Interviewer: What is the target?

Designer: A family 19 glycoside hydrolase from Hyphomicrobiales, possibly just one domain. A nanobody meets it across helices and loops bearing aromatic and charged side chains. All structures and binding effects here are computed, not measured.

Interviewer: The target sequence is MNMYLGDTRLLIEAGRERGLLRNQMAYVLATSYHETAHTMKPINEMGGEKYLRSKKYWPYIGRGYVQITWSENYVKAGKVLGVDFVSKPELLLKPEYAAPIIIAGMVEGWFAGDDKA

The starting nanobody, numbered sequentially rather than by an antibody scheme, is QVQLVETGGGLVQAGGSLRLSCVASGGTSSIEVMGWFRQAPGKERDFVAGIEWSDGSSYYQDSVKGRFTISRDNAKNTVYLQMNSLKPEDTAVYYCKAQTDPARRSFGPRSVWGRGTLVTVSS

Modelled complex:
Amino acid sequence: MNMYLGDTRLLIEAGRERGLLRNQMAYVLATSYHETAHTMKPINEMGGEKYLRSKKYWPYIGRGYVQITWSENYVKAGKVLGVDFVSKPELLLKPEYAAPIIIAGMVEGWFAGDDKA
Amino acid sequence: QVQLVETGGGLVQAGGSLRLSCVASGGTSSIEVMGWFRQAPGKERDFVAGIEWSDGSSYYQDSVKGRFTISRDNAKNTVYLQMNSLKPEDTAVYYCKAQTDPARRSFGPRSVWGRGTLVTVSS
Repeated sequence: MNMYLGDTRLLIEAGRERGLLRNQMAYVLATSYHETAHTMKPINEMGGEKYLRSKKYWPYIGRGYVQITWSENYVKAGKVLGVDFVSKPELLLKPEYAAPIIIAGMVEGWFAGDDKA
Repeated sequence: QVQLVETGGGLVQAGGSLRLSCVASGGTSSIEVMGWFRQAPGKERDFVAGIEWSDGSSYYQDSVKGRFTISRDNAKNTVYLQMNSLKPEDTAVYYCKAQTDPARRSFGPRSVWGRGTLVTVSS
């Protein structure tokens, strides 16, 4: 992993502050690399405007390192940081919000569960 | 599990053309958007073109508009990238990406990537 790629160091620092285990940190970094097209920067999901507006979760489209999607998950992230992401969803594209969210998700077990279609 | 395999890369002179193919297999019914990205040595992986699986609506990075065309063949679960008027700046490994429906699992991976195919455009 290139430590200077995008927000890699920011994610490592955030995880260390929360005491992530080595395997938890590896998951955070690998997932962020995979989901951000190897940029390690928080991004929107793919899609043209017509496609995105057709989604049941619009306007709460996938955002961040781990593509937080759906209004209820935006609310959940907001409670972690005391931020109203429902009113200002674009804040999830800012590393200062996106990084603590993936770390909190790791600590709180948001990534464990059934794969639902 | 969705799997993607790219083919069609190679060496071509500037001004030439290549057609890339990306074949999807596995649980392909979950695919919502397909696209092409590219990564030149020492550069970030960049979006090139995308296509909505259901209706074929397509969109492009500005630097390739008018030169590249993305298309799909639903019967073959295949996406194509026709690259015309190629320039040395187009030299990169080209990656196919599938984006899947998030259902309620917003915290798991939505992206599937192919292994890439190298395109080299000589001057």

What does P102Y do, in the nanobody's CDR3?

Designer: The proline rests against target Y57 and T69. The predicted effect is negative. Tyrosine finds no lasting contact, perhaps because it fits this turn poorly.

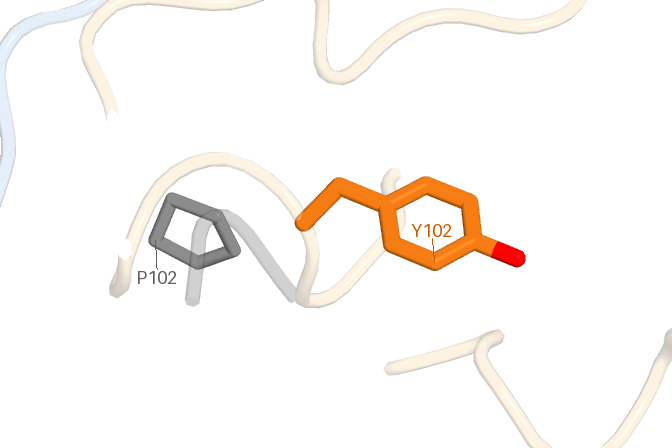
P102Y, with no target residue near enough to draw; close-ups show old side chains gray, new ones orange and target residues blue. Dashes in these pictures mark polar contacts in a single prediction; the text counts only contacts that most of the models share.

Interviewer: And E32D with R104N?

Designer: E32, in CDR1, contacts target Y51 and K55; R104, in CDR3, meets target W70 and E72. This candidate is a poorer predicted binder. Aspartate keeps both partners, but asparagine has none. Binder R105 takes over W70 and E72, while binder Y59 loses target G47, so the cause is unclear.

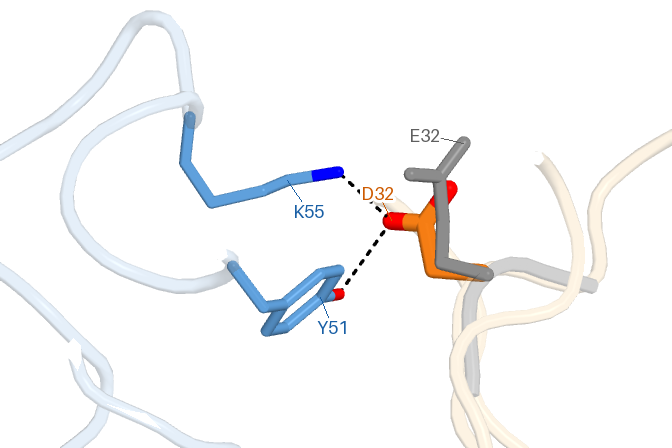
E32D beside target Y51 and K55.

Interviewer: What about R105H?

Designer: In the starting design, this arginine has no stable partner. The predicted effect is positive, making this the running best. Histidine only grazes target N73 and K76, which hardly explains the gain.

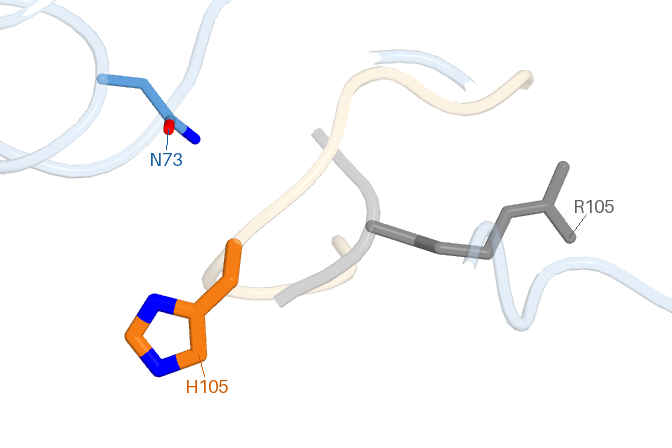
R105H near target N73.

Interviewer: Now V33Y, D55G, F107Y and R110H together?

Designer: V33 touches target M46 and Y51, and D55 pairs with target K50. F107 sits among target V66, I68, W110 and F111, while R110 bonds to target E35, E45 and Y57. The predicted effect is strongly negative. The pose shifts, both salt bridges vanish, and the new tyrosines miss M46, V66 and F111. Those losses probably add up.

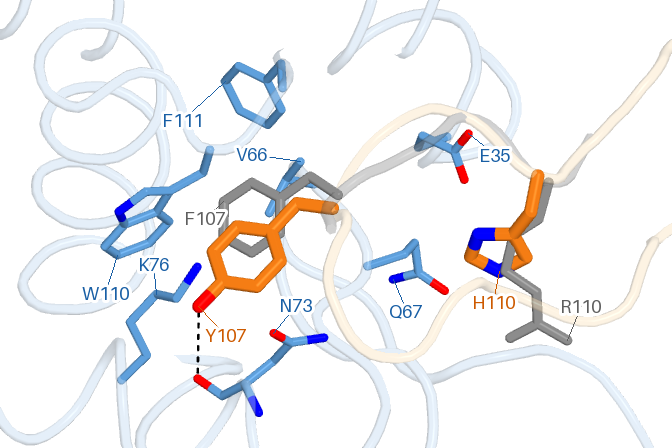
F107Y and R110H among target E35, V66, N73, W110 and F111.

Interviewer: Y59L with P102E?

Designer: Y59, in CDR2, lies on target G47 and G48, hydrogen-bonding to the G47 backbone; P102 meets target Y57 and T69. The result is a much poorer predicted binder. Leucine moves to target Y51, glutamate makes only glancing contacts, and binder E32 loses its partners as the pose shifts. Either substitution could be responsible.

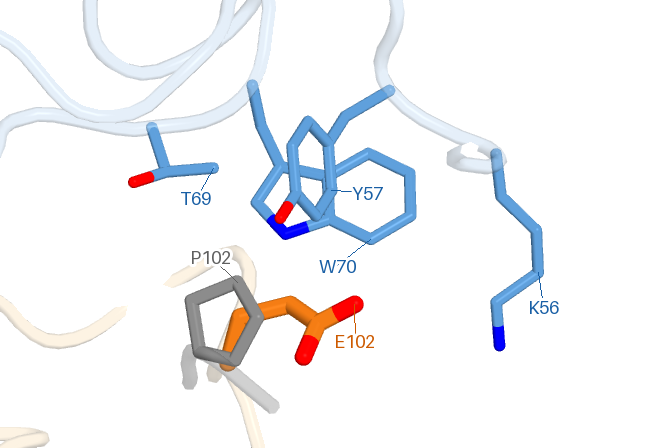
P102E with target K56, Y57, T69 and W70.

Interviewer: How about E32Q, R104K, P109S and S111I?

Designer: E32 and R104 form salt bridges with target K55 and E72. P109 touches target E35, and S111 hydrogen-bonds to target H34 and E35. Predicted binding is far poorer. The nanobody cannot be placed reliably, so its new contacts are unknown, though isoleucine lacks serine's hydrogen-bonding hydroxyl.

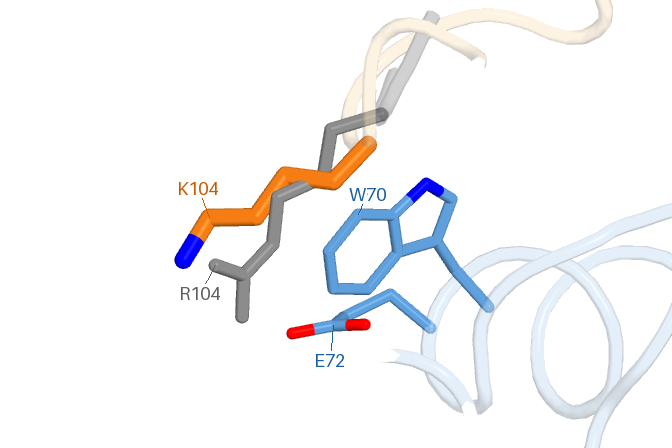
R104K with target W70 and E72.

Interviewer: F107L by itself?

Designer: Phenylalanine occupies the hydrophobic patch of target V66, I68, W110 and F111. The predicted effect is negative. Leucine keeps most of that patch, but binder R110 loses its bonds to target E35 and E45, suggesting that the loop settles differently.

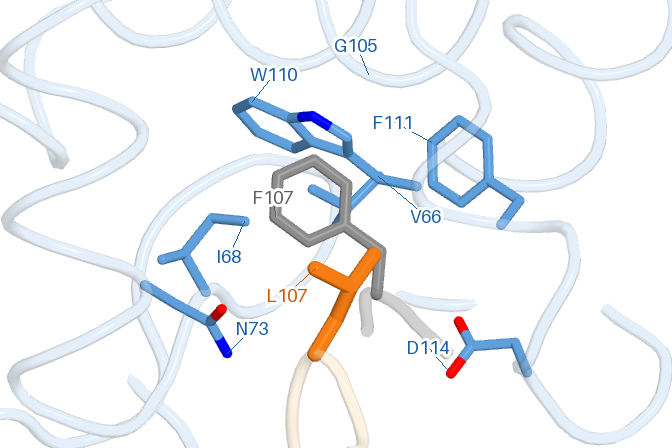
F107L among target V66, I68, W110 and F111.

Interviewer: Y59N with G108S?

Designer: Y59 covers target G47 and G48, while G108, in CDR3, brushes target V66 and D114. This is a better predicted binder, and both substitutions enter the running best. Asparagine retains G48, and serine hydrogen-bonds to D114. That added bond may help, though neither substitution appears alone.

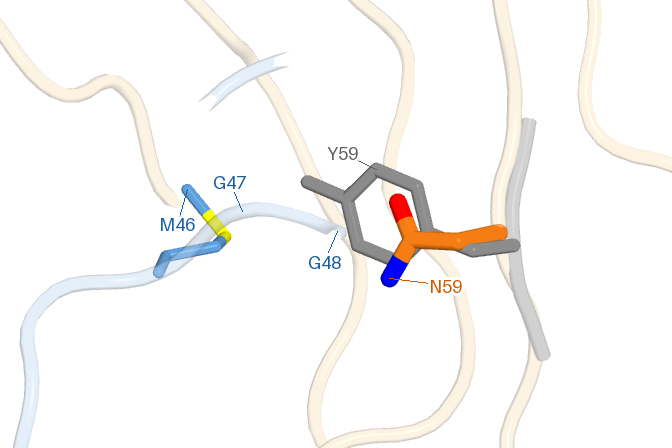
Y59N beside target M46, G47 and G48.

Interviewer: H105R with S106P?

Designer: H105 now rests on target E72, and S106 makes a backbone hydrogen bond to target N73. The predicted effect is neutral, so the running best stands. Arginine reaches target N73 and D115, and proline touches target N73, K76 and W110. Binder D101 loses its bonds to target K55 and Y57, possibly offsetting those gains.

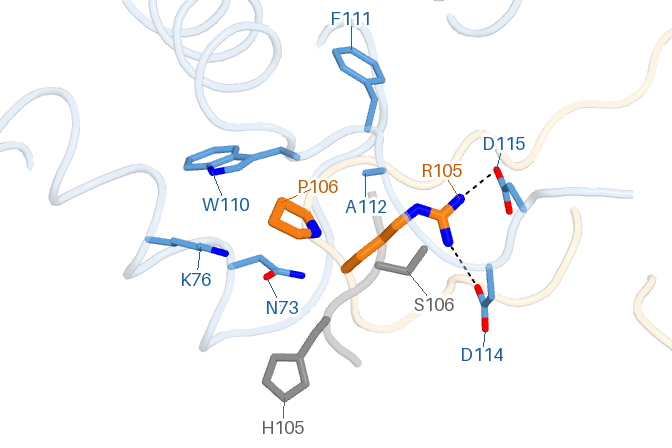
H105R and S106P near target N73, K76, W110 and D115.

Interviewer: And H105R alone?

Designer: It replaces the histidine against target E72. Predicted binding is essentially unchanged. Arginine merely skims target D115, so histidine's earlier advantage seems to depend on its surroundings.

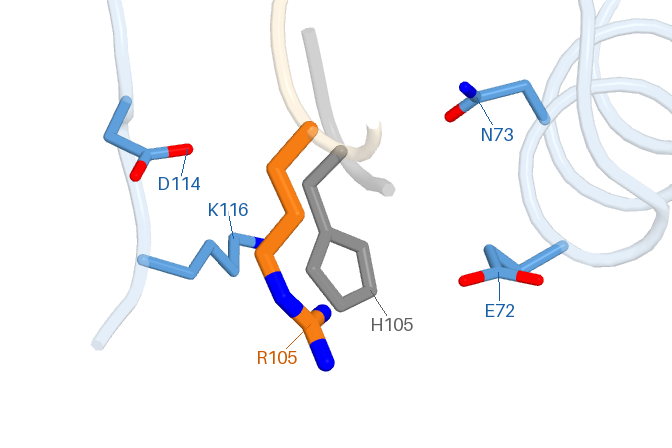
H105R near target E72, N73, D114 and K116.

Interviewer: What of S57Q, Q99A, D101Y and S111A?

Designer: S57, in CDR2, grazes target K50. In CDR3, Q99 hydrogen-bonds to target E45 and M46, D101 to target Y57, and S111 to target H34 and E35; D101 also pairs with target K55. The predicted effect is sharply negative. Q57 and A99 find no partners, Y101 moves to target W70, and A111 keeps only a backbone bond to E35. Stripping so many polar contacts is the likely cost.

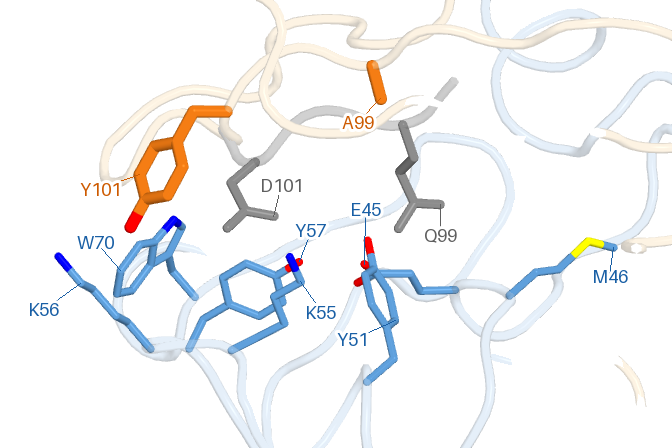
D101Y and Q99A with target E45, M46, K55, Y57 and W70.

Interviewer: S57N with H105R?

Designer: S57 lies at the edge of target K50, and H105 against target E72. This candidate is a comparable predicted binder and is not kept. Both new residues make the same contacts as the old, which fits.

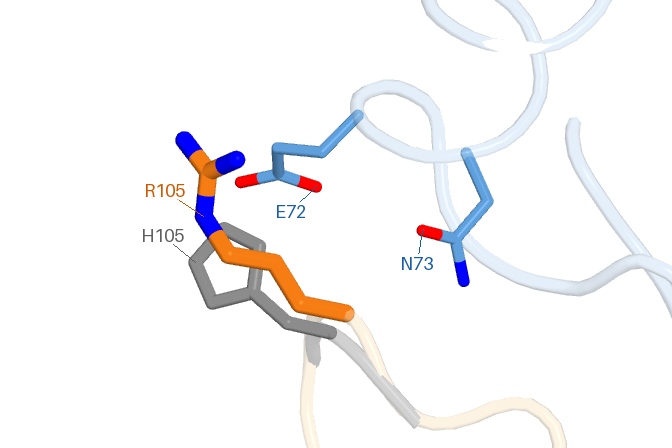
H105R beside target E72 and N73.

Interviewer: S106P on its own?

Designer: Serine's backbone bonds to target N73. The predicted effect is negligible. Proline trades that bond for contact with target N73 and W110. Binder A103 and R104 gain backbone bonds while binder D101 loses its partners, apparently an even exchange.

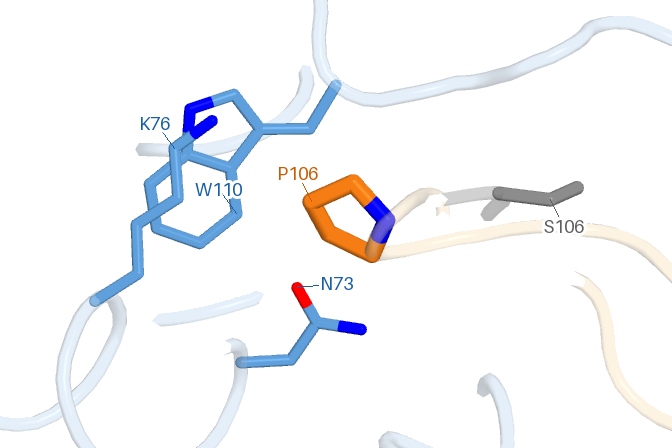
S106P near target N73, K76 and W110.

Interviewer: V33K with P109A?

Designer: V33 lies against target M46 and Y51, and P109 against target E35. Together they give a far poorer predicted binder. Lysine keeps both neighbours and adds target G47, but brings a charge to a largely nonpolar spot. Alanine scarcely reaches E35 and may loosen CDR3. Either could account for the drop.

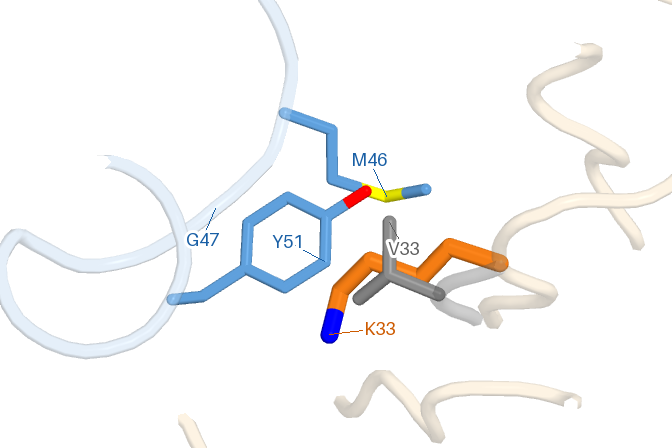
V33K among target M46, G47 and Y51.

Interviewer: What does F107L do in this running best?

Designer: Here phenylalanine touches target I68, N73, K76, W110 and F111. Again the predicted effect is negative. Leucine holds the hydrophobic patch and bonds to W110 through its backbone, but gives up N73 and K76, while binder D101 loses target Y57. The smaller side chain may alter how the loop sits.

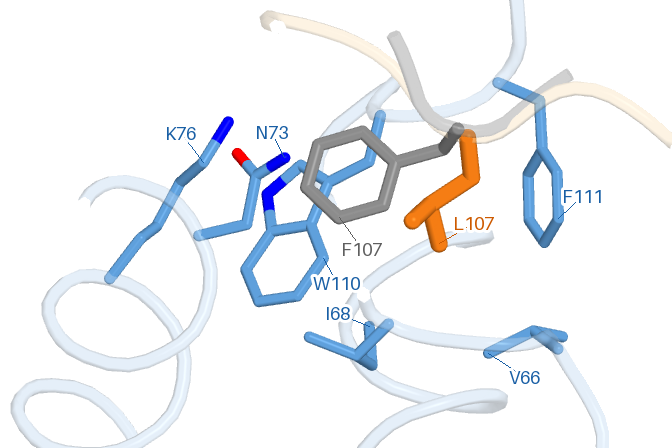
F107L among target V66, I68, N73, K76, W110 and F111.

Interviewer: R104K, R110F, S111F and V112A?

Designer: R104 meets target W70 and E72, and R110 bonds to target E35, E45, Y57 and T69. S111 bonds to target H34 and E35, and V112 brushes H34. This is a poorer predicted binder. Lysine and alanine lack partners, and the pose shifts. Both phenylalanines keep backbone bonds to E35, but their rings cannot replace the polar side-chain bonds, a plausible reason.

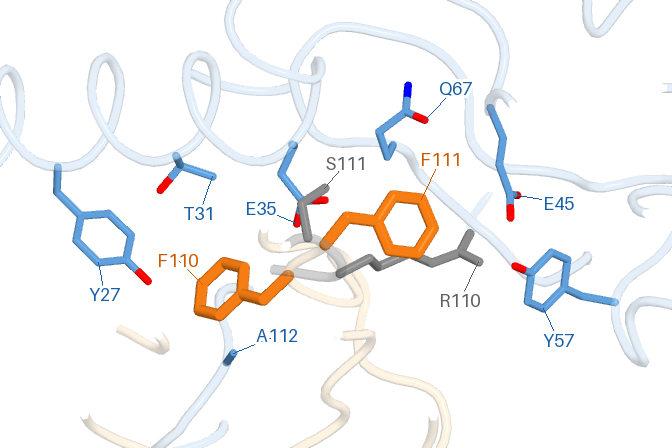
R110F and S111F near target E35, E45, Y57 and Q67.

Interviewer: E52T, R104G, H105R and F107L?

Designer: E52, in CDR2, touches target Y51. R104 meets target W70 and E72, H105 also touches E72, and F107 covers the patch around target I68. The predicted effect is positive, and all four join the running best. Threonine keeps Y51. Glycine largely vacates W70, and R105 takes over both the ring and the E72 salt bridge. Leucine stays in the patch, with backbone bonds to target W110 and A112. Glycine's flexibility may let the loop accommodate leucine, which was unfavorable alone, but no single substitution can claim the gain.

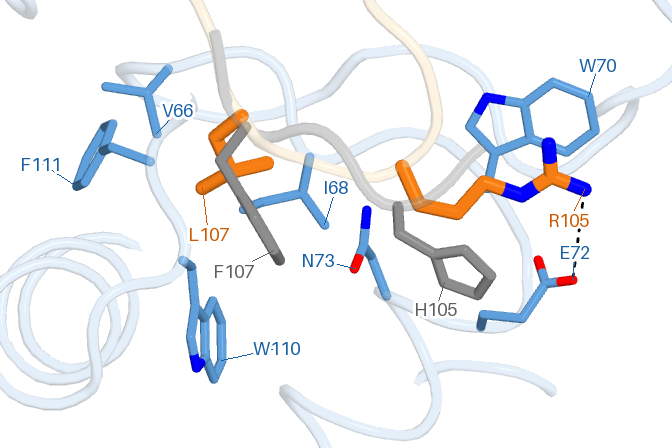
F107L and H105R with target I68, W70, E72, N73, W110 and F111.

Interviewer: Which design is best overall?

Designer: That one, a much better predicted binder than the start, with a confidently modelled interface. It carries E52T, Y59N, R104G, F107L and G108S, with position 105 back to arginine.

Its sequence is QVQLVETGGGLVQAGGSLRLSCVASGGTSSIEVMGWFRQAPGKERDFVAGITWSDGSSNYQDSVKGRFTISRDNAKNTVYLQMNSLKPEDTAVYYCKAQTDPAGRSLSPRSVWGRGTLVTVSS

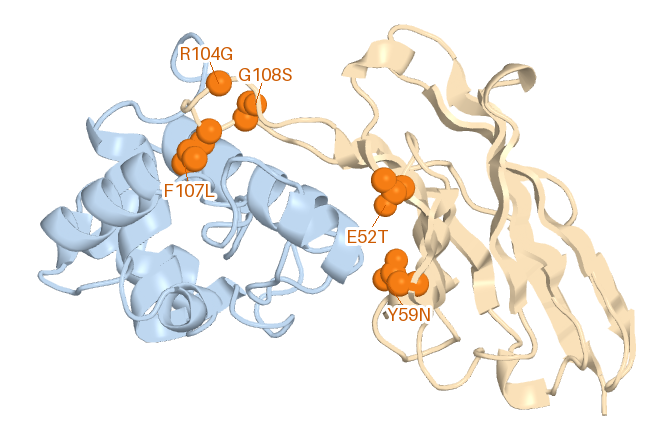
The final complex, with the target pale blue, the binder pale orange and side chains differing from the start as orange spheres.

Interviewer: So what does this target want from a binder?

Designer: The predictions favor a hydrophobic residue at binder position 107 against target I68, W110 and F111: phenylalanine in the earlier loops, leucine alongside the final substitutions. They favor an arginine at binder 104 or 105 to lie on target W70 and pair with E72. Binder Q99, R110 and S111 supply polar bonds around target E35 and E45, while binder E32, D55 and D101 answer the target's lysines K50 and K55. Compact binder V33 and P102 suit target M46, Y51 and Y57. In the framework, binder F37, E44, R45 and W113 hold the target stretch from H34 to K41.

Binder positions 57 and 106 appear tolerant. The predictions argue against tyrosine at binder 102 and, on evidence from combined substitutions only, against bulk or charge at 33 and against stripping the polar side chains from 99, 110 and 111.